# Designing a nanobody against a DUF2314 protein

The target is a DUF2314 domain-containing protein from Alphaproteobacteria: MNAAIAEAQEGFPRFKAAVAGQGGGPAIEVALVKYGFAAKTKGAEVEHVFLGDVHAKDGVLWGVVNADPVYTDEVSEGDAVMIEDARVSDWLYVIDGRGIGGFTFKLMWKTFSPLEKAAYRAQPPFLWLAHQLFD

The starting nanobody binder, numbered sequentially along its chain: QVKLQQSGGGLVQPGGSLRLSCAASESILANELMGWYRQAPGNQRELVATINSGGDTEYADSVKGRFTISRDNAKNTVYLQMNNLEPGDTAVYYCNLRNLTFNRDPIDYWGQGTQVTVSS

Predicted structure:
């Protein structure tokens, strides 16, 4: 897991460049950031939640909390978040139905059982990343 | 937040049977798995059995043919029928619910555990 997070953090400038160029470049269908929040129930633990609707505004990246958190009370679903690079653990953007990024999901996929894989087959991270998951 | 209420367990002689139950506080979604893990002292927690909302099952090799996982969707409850119990089945048994949605990492909910002891 740590190696996949490190790969995502190293590649985050690519994600930022893609989002910032959206006004003059190819249409990005989806932009997601996996973002760490403090987990109040355990103090030093971090809860990772996806931010959707990721966009640049006045040179700063913003996203919207895409699901109700389980452990953190820093945010709720629908809250706007200013994105700090240090709290990013993964990212994904989609062009023409094909995802770029998703480093932590690709790692988890290798460890999923048949029933776990079946749970994802009809939903977005797999659908966007399927072109990369056949190895 | 999903809460898991476990019941069953106890002391049984070798060759005996027990049934464990685990009730979830909310309806089990199509992208969720429920199951049972067990942990003996000094060992890592290990998978015993899982079941999805459609009734598909997976079992650890050590329990195949002896244990059966089943569910009652109307009651949001899963059951583990344990037959032909052996001393090696002695452990704390934990109910698990795993949520596998696209918009977060997998989330595990755990019951409090129940002791199963197989002793002559």
């Amino acid at each position: 897991m740590n190696a996949a997070i490190a790969e995502a953090q190293e590649g985050f400038p690519r994600f930022k460049a893609a989002v910032a160029g959206q006004g003059g470049g190819p249409a990005i269908e989806v932009a997601l950031v996996k973002y760490g929040f403090a987990a109040k129930t355990k103090g030093a633990e971090v809860e990772h939640v996806f931010l959707g609707d990721v966009h640049a505004k006045d040179g700063v990246l913003w996203g919207v909390v895409n699901a109700d958190p389980v452990y953190t009370d820093e945010v709720s679903e629908g809250d706007a978040v200013m994105i700090e690079d240090a709290r990013v653990s993964d990212w994904l953007y989609v062009i023409d139905g094909r995802g770029i990024g998703g480093f932590t999901f690709k790692l988890m996929w290798k460890t999923f059982s048949p029933l776990e894989k079946a749970a994802y087959r009809a939903q977005p991270p797999f659908l966007w990343l399927a072109h990369q998951l056949f190895d | 937040q999903v809460k898991l209420q476990q019941s069953g367990g106890g002391l049984v002689q070798p060759g005996g049977s027990l049934r464990l139950s685990c009730a979830a506080s909310e309806s089990i979604l199509a992208n969720e798995l429920m199951g049972w893990y067990r942990q003996a002292p000094g060992n890592q927690r290990e998978l015993v059995a899982t079941i999805n909302s459609g009734g598909d099952t997976e079992y650890a090799d050590s329990v195949k043919g002896r244990f059966t996982i089943s569910r009652d969707n109307a009651k949001n409850t899963v059951y583990l029928q344990m037959n032909n119990l052996e001393p090696g089945d002695t452990a704390v048994y934990y109910c698990n619910l795993r949520n596998l949605t696209f918009n977060r990492d997998p989330i595990d909910y755990w019951g409090q555990g129940t002791q199963v002891t197989v002793s002559s």

All structures and binding outcomes here are computed predictions, not laboratory measurements.

## Step 1: L33Y

Is predicted binding better after L33Y in the binder's CDR1? No, it is about the same, so the starting design remains the incumbent, the best so far. Tyrosine rests against target L115 and E116 as leucine does. Binder E58 loses its hydrogen bonds to target S113 and L115, perhaps offset by new packing elsewhere.

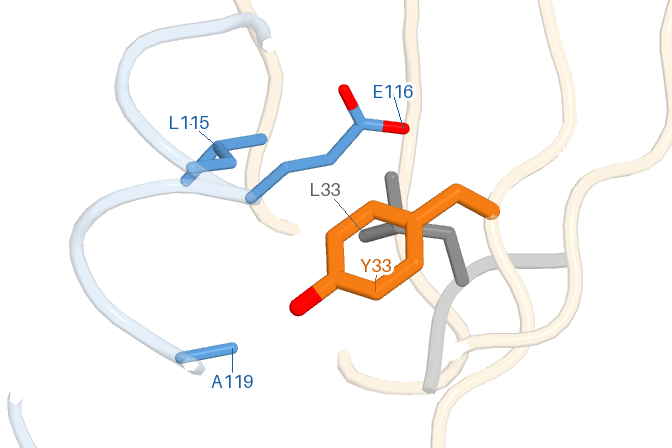
L33Y beside target L115, E116 and A119, with the old side chain gray, the new one orange and target residues blue. Dashes in these pictures mark polar contacts in a single prediction; only those that persist from model to model count as bonds in the text.

## Step 2: N31D + E58N + L100R + F102L

Is this combination bad news for binding? Yes, predicted binding suffers badly, and the variant has no reliable placement on the target. In the incumbent's CDR3, L100 lies against target E116, A119 and Y120, and F102 against target P124 and P125. Adding charge and removing a ring may spoil that largely nonpolar fit, but no change is isolated.

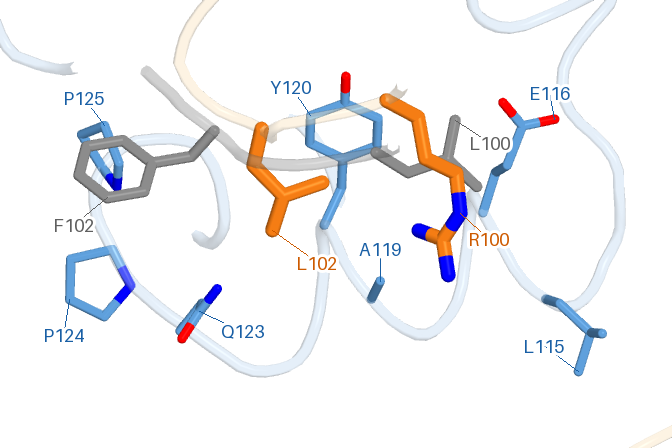
F102L and L100R with target L115, E116, A119, Y120 and Q123 to P125.

## Step 3: L100F

Is L100F expected to enhance or reduce affinity? It is expected to reduce it. Phenylalanine keeps the packing on target E116, A119 and Y120, but the backbone hydrogen bonds from binder positions 100 and 102 to target Q123 disappear. The ring may nudge CDR3 out of position.

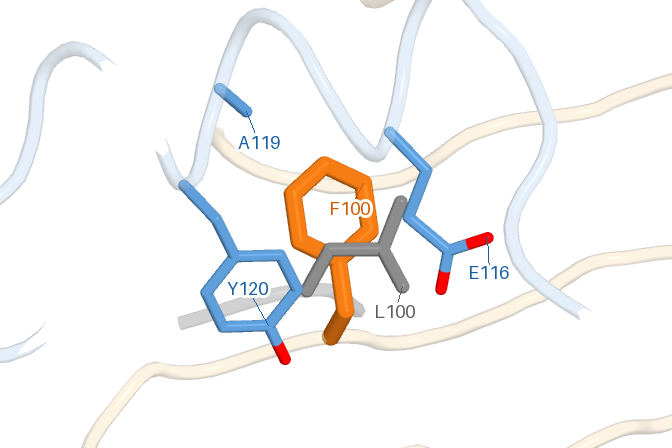
L100F with target E116, A119 and Y120.

## Step 4: N103G

Is it true that N103G binds more poorly than the incumbent? No, it is predicted to bind more strongly and becomes the incumbent. Asparagine touches target N66 and A67, whereas glycine makes a backbone-to-backbone hydrogen bond with target F50. The loop appears to settle differently: binder L100 reaches target F112, and binder F102's backbone bonds to target N66.

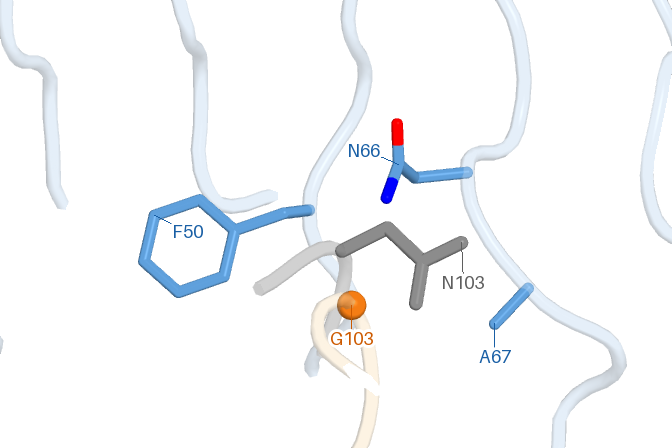
N103G with target F50, N66 and A67.

## Step 5: T101Y

Would T101Y impair recognition of the target? Yes, according to the prediction, so the incumbent stays. Both side chains only graze target Y120 and Q123, but the L100 and F102 contacts gained in step 4 vanish. Position 101 may act indirectly, through the shape of CDR3.

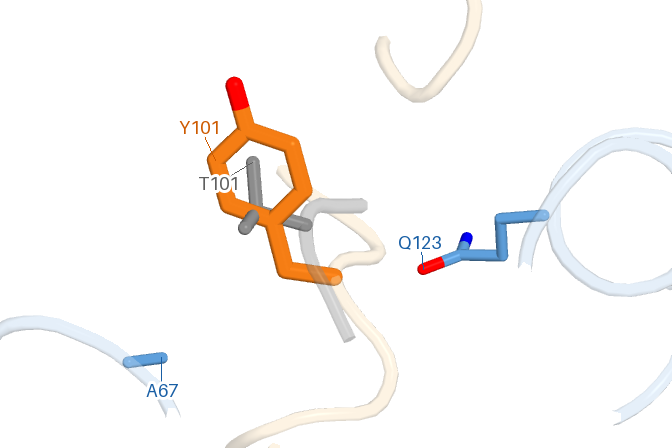
T101Y with target A67 and Q123.

## Step 6: S53V + N99S + G103L + I107L

What do these changes do to the interaction? They are predicted to loosen it. Binder L103 packs against target N66 and A67 but gives up glycine's bond to target F50, and the other gains of step 4 go too. Binder positions 53 and 99 stay clear of the target, and 107 still touches target V70. G103L is a plausible but unproven cause.

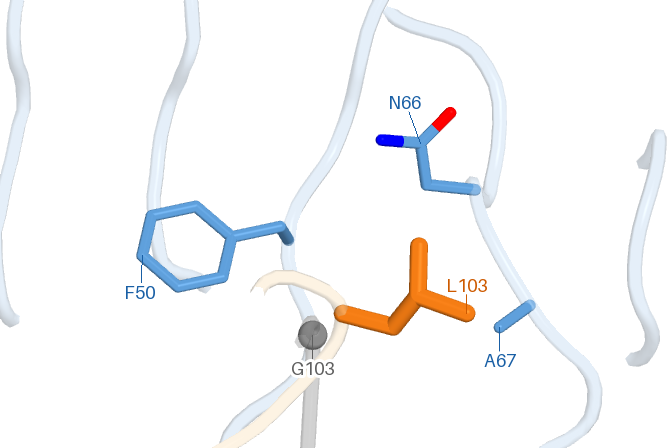
G103L with target F50, N66 and A67.

## Step 7: R98K + L100H + T101L + R104N

Is predicted binding better after these CDR3 changes? No, it is far worse, and no dependable binding arrangement emerges. The incumbent's R98 forms a salt bridge with target E116, its L100 provides nonpolar packing, and its R104 bonds to the backbone of target D68. Which replacement matters most is unknown.

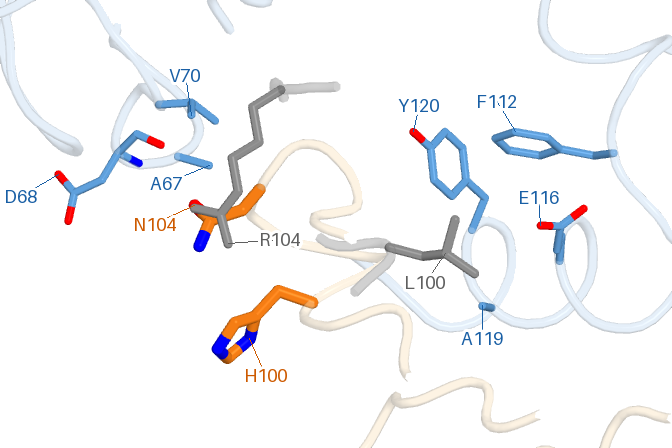
L100H and R104N, laid onto the incumbent's pose, with target A67, D68, V70, F112, E116, A119 and Y120.

## Step 8: T101S

Is T101S bad news for binding? Yes, predicted binding suffers. Serine brushes target A67, Y120 and Q123 just as threonine does, yet the same neighboring contacts disappear as with tyrosine. Since a smaller and a larger residue both do this, threonine's branched shape may support this version of the loop.

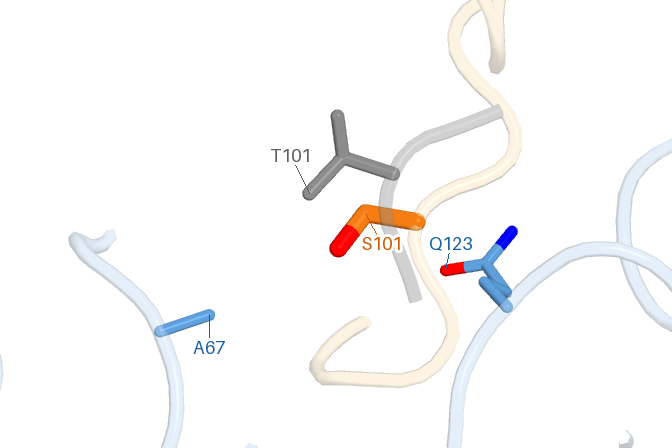
T101S with target A67 and Q123.

## Step 9: T57Y + E58M + F102V + G103V

Should this set enhance or reduce affinity? It is expected to reduce it sharply. Binder V102 no longer reaches target L32, F50 or F126, hydrophobic residues that phenylalanine covers. In CDR2, M58 loses glutamate's hydrogen bonds, while binder V103 keeps the backbone bond to target F50. Losing the ring at 102 is a likely contributor, though it is not tested alone.

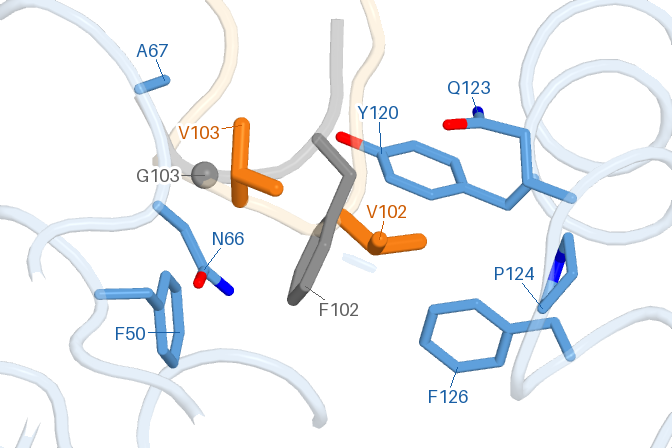
F102V and G103V with target F50, N66, A67, Y120, Q123, P124 and F126.

## Step 10: L100Y + T101N + G103W + D105E

Does this variant bind more poorly than the incumbent? No, it is predicted to bind more strongly and becomes the new incumbent.

Binder W103 spreads across target L32, F50, G52, N66 and P125 and hydrogen-bonds to the backbone of target P124. Binder Y100 keeps the packing on target E116, A119 and Y120 and adds a hydrogen bond to E116, which phenylalanine's side chain cannot make. Binder E105 reaches target V70 and Y71, where aspartate has no steady contact. These gains appear to outweigh the loss of binder R98's salt bridge, but this step cannot divide the credit.

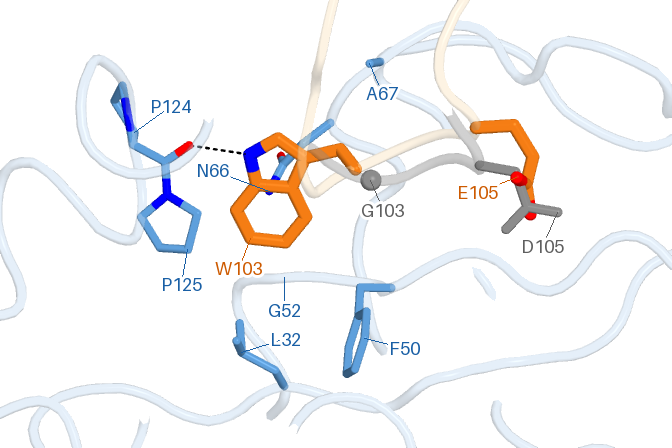
G103W and D105E with target L32, F50, G52, N66, A67, P124 and P125.

## Step 11: L33I + I51M + Y100L + E105L

Would these changes impair recognition? Yes, recognition is predicted to weaken. Leucine at binder position 100 keeps the packing but cannot hydrogen-bond to target E116, and binder L105 trades target V70 for E47. Binder R98's salt bridge returns, apparently without making up the difference. No single change can be blamed.

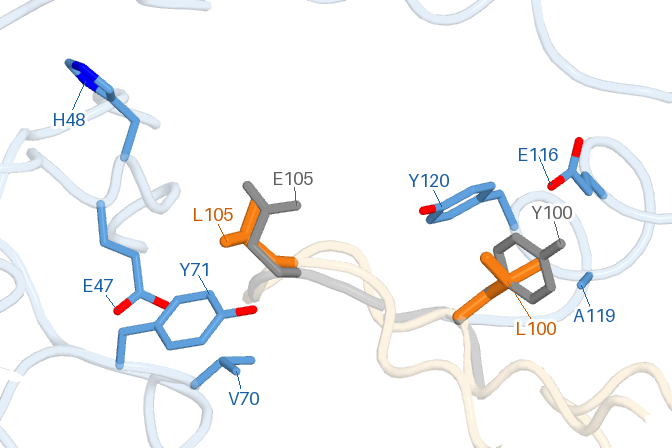
Y100L and E105L with target E47, H48, V70, Y71, E116, A119 and Y120.

## Step 12: W103G

What does W103G do to the interaction? It is predicted to loosen it greatly. Glycine recovers the backbone bond to target F50, but tryptophan's broad packing is gone, the binder shifts, and binder E58 and Y100 lose side-chain hydrogen bonds. This lone change shows how much the incumbent depends on W103, even though glycine beats asparagine in the starting loop.

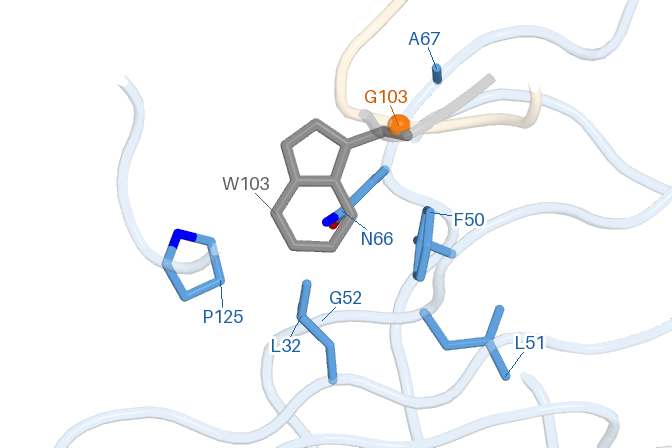
W103G with target L32, F50, L51, G52, N66, A67 and P125.

## Step 13: R104K

Is predicted binding better after R104K? No, it is worse. Both residues are positive, but arginine lies against target A67 and V70, while lysine touches only V70. Arginine's broad, flat tip may cover this surface better.

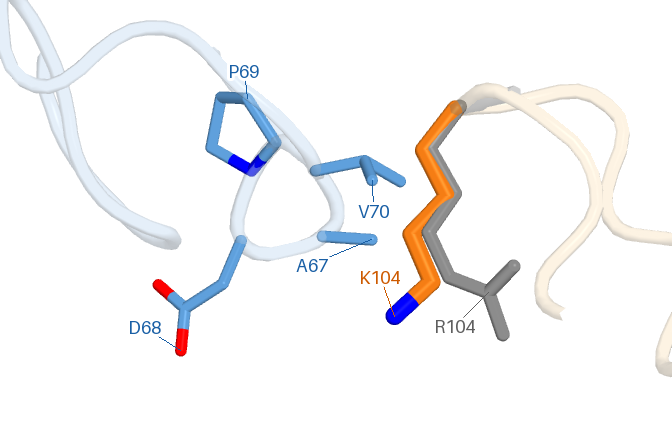
R104K with target A67, D68, P69 and V70.

## Step 14: Y100D

Is Y100D bad news for binding? Yes, predicted binding falls steeply. Aspartate puts a negative charge beside target E116, where tyrosine offers a hydrogen bond, and it loses the packing on E116 and A119. Repulsion and lost contact probably both contribute.

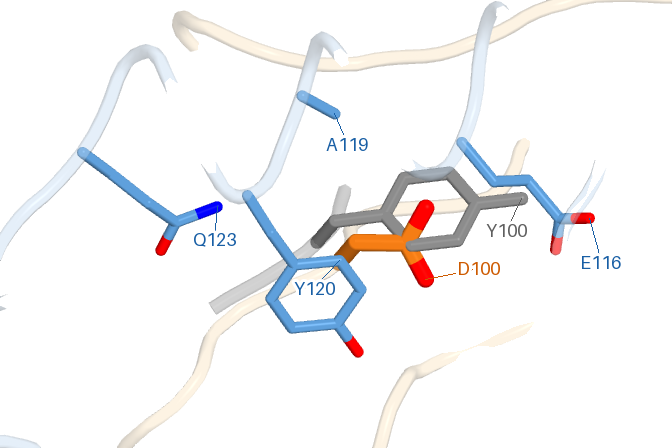
Y100D with target E116, A119, Y120 and Q123.

## Step 15: N31T + T57D + E58L + R98Y

Is this set expected to enhance or reduce affinity? Neither, so the incumbent stays. Binder L58 keeps its contact with target L115 but loses glutamate's hydrogen bonds, while binder T31 adds contact with target A122. Position 98 has no steady contact before or after. The lost bonds may be dispensable, or small gains may mask their cost.

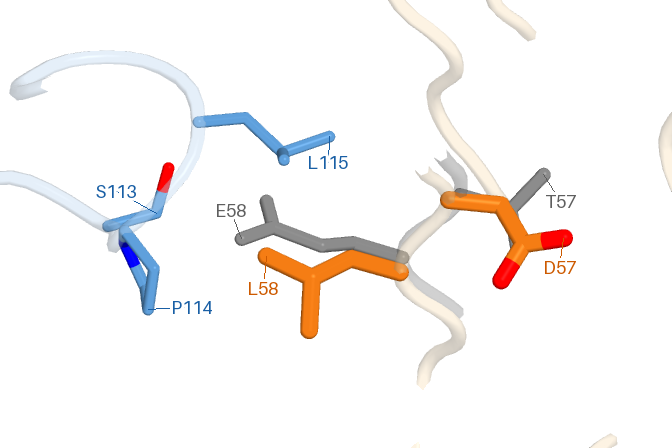
E58L and T57D with target S113, P114 and L115.

## The final design

The best design overall comes from step 10 and differs from the start by L100Y + T101N + N103W + D105E. It is predicted to bind far better than the start, with a confidently modelled interface.

Final sequence: QVKLQQSGGGLVQPGGSLRLSCAASESILANELMGWYRQAPGNQRELVATINSGGDTEYADSVKGRFTISRDNAKNTVYLQMNNLEPGDTAVYYCNLRNYNFWREPIDYWGQGTQVTVSS

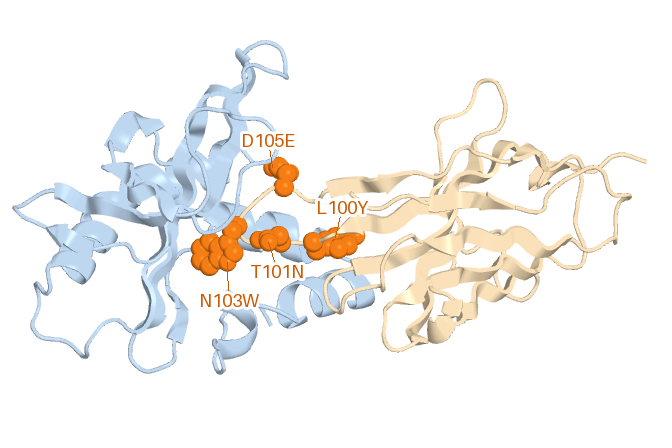
The final complex, with the target pale blue, the binder pale orange and side chains that differ from the start as orange spheres.

## What this target wants

The predictions favor an interface carried by CDR3, with large aromatic side chains at binder positions 102 and 103 covering the hydrophobic patch around target L32, F50 and P125. The evidence is direct for W103, whereas F102 is only ever replaced alongside other changes.

At binder position 100 they favor tyrosine, which packs against the target helix bearing E116, A119 and Y120 while hydrogen-bonding to E116. Beside target V70, binder position 104 does better with arginine than lysine, and E105 adds contact of uncertain individual value. Binder positions 31, 33 and 58 appear more tolerant.

The predictions argue against a negative charge at 100, stripping the rings from 102 or 103, and assuming that a residue with little target contact, such as 101, is free to change.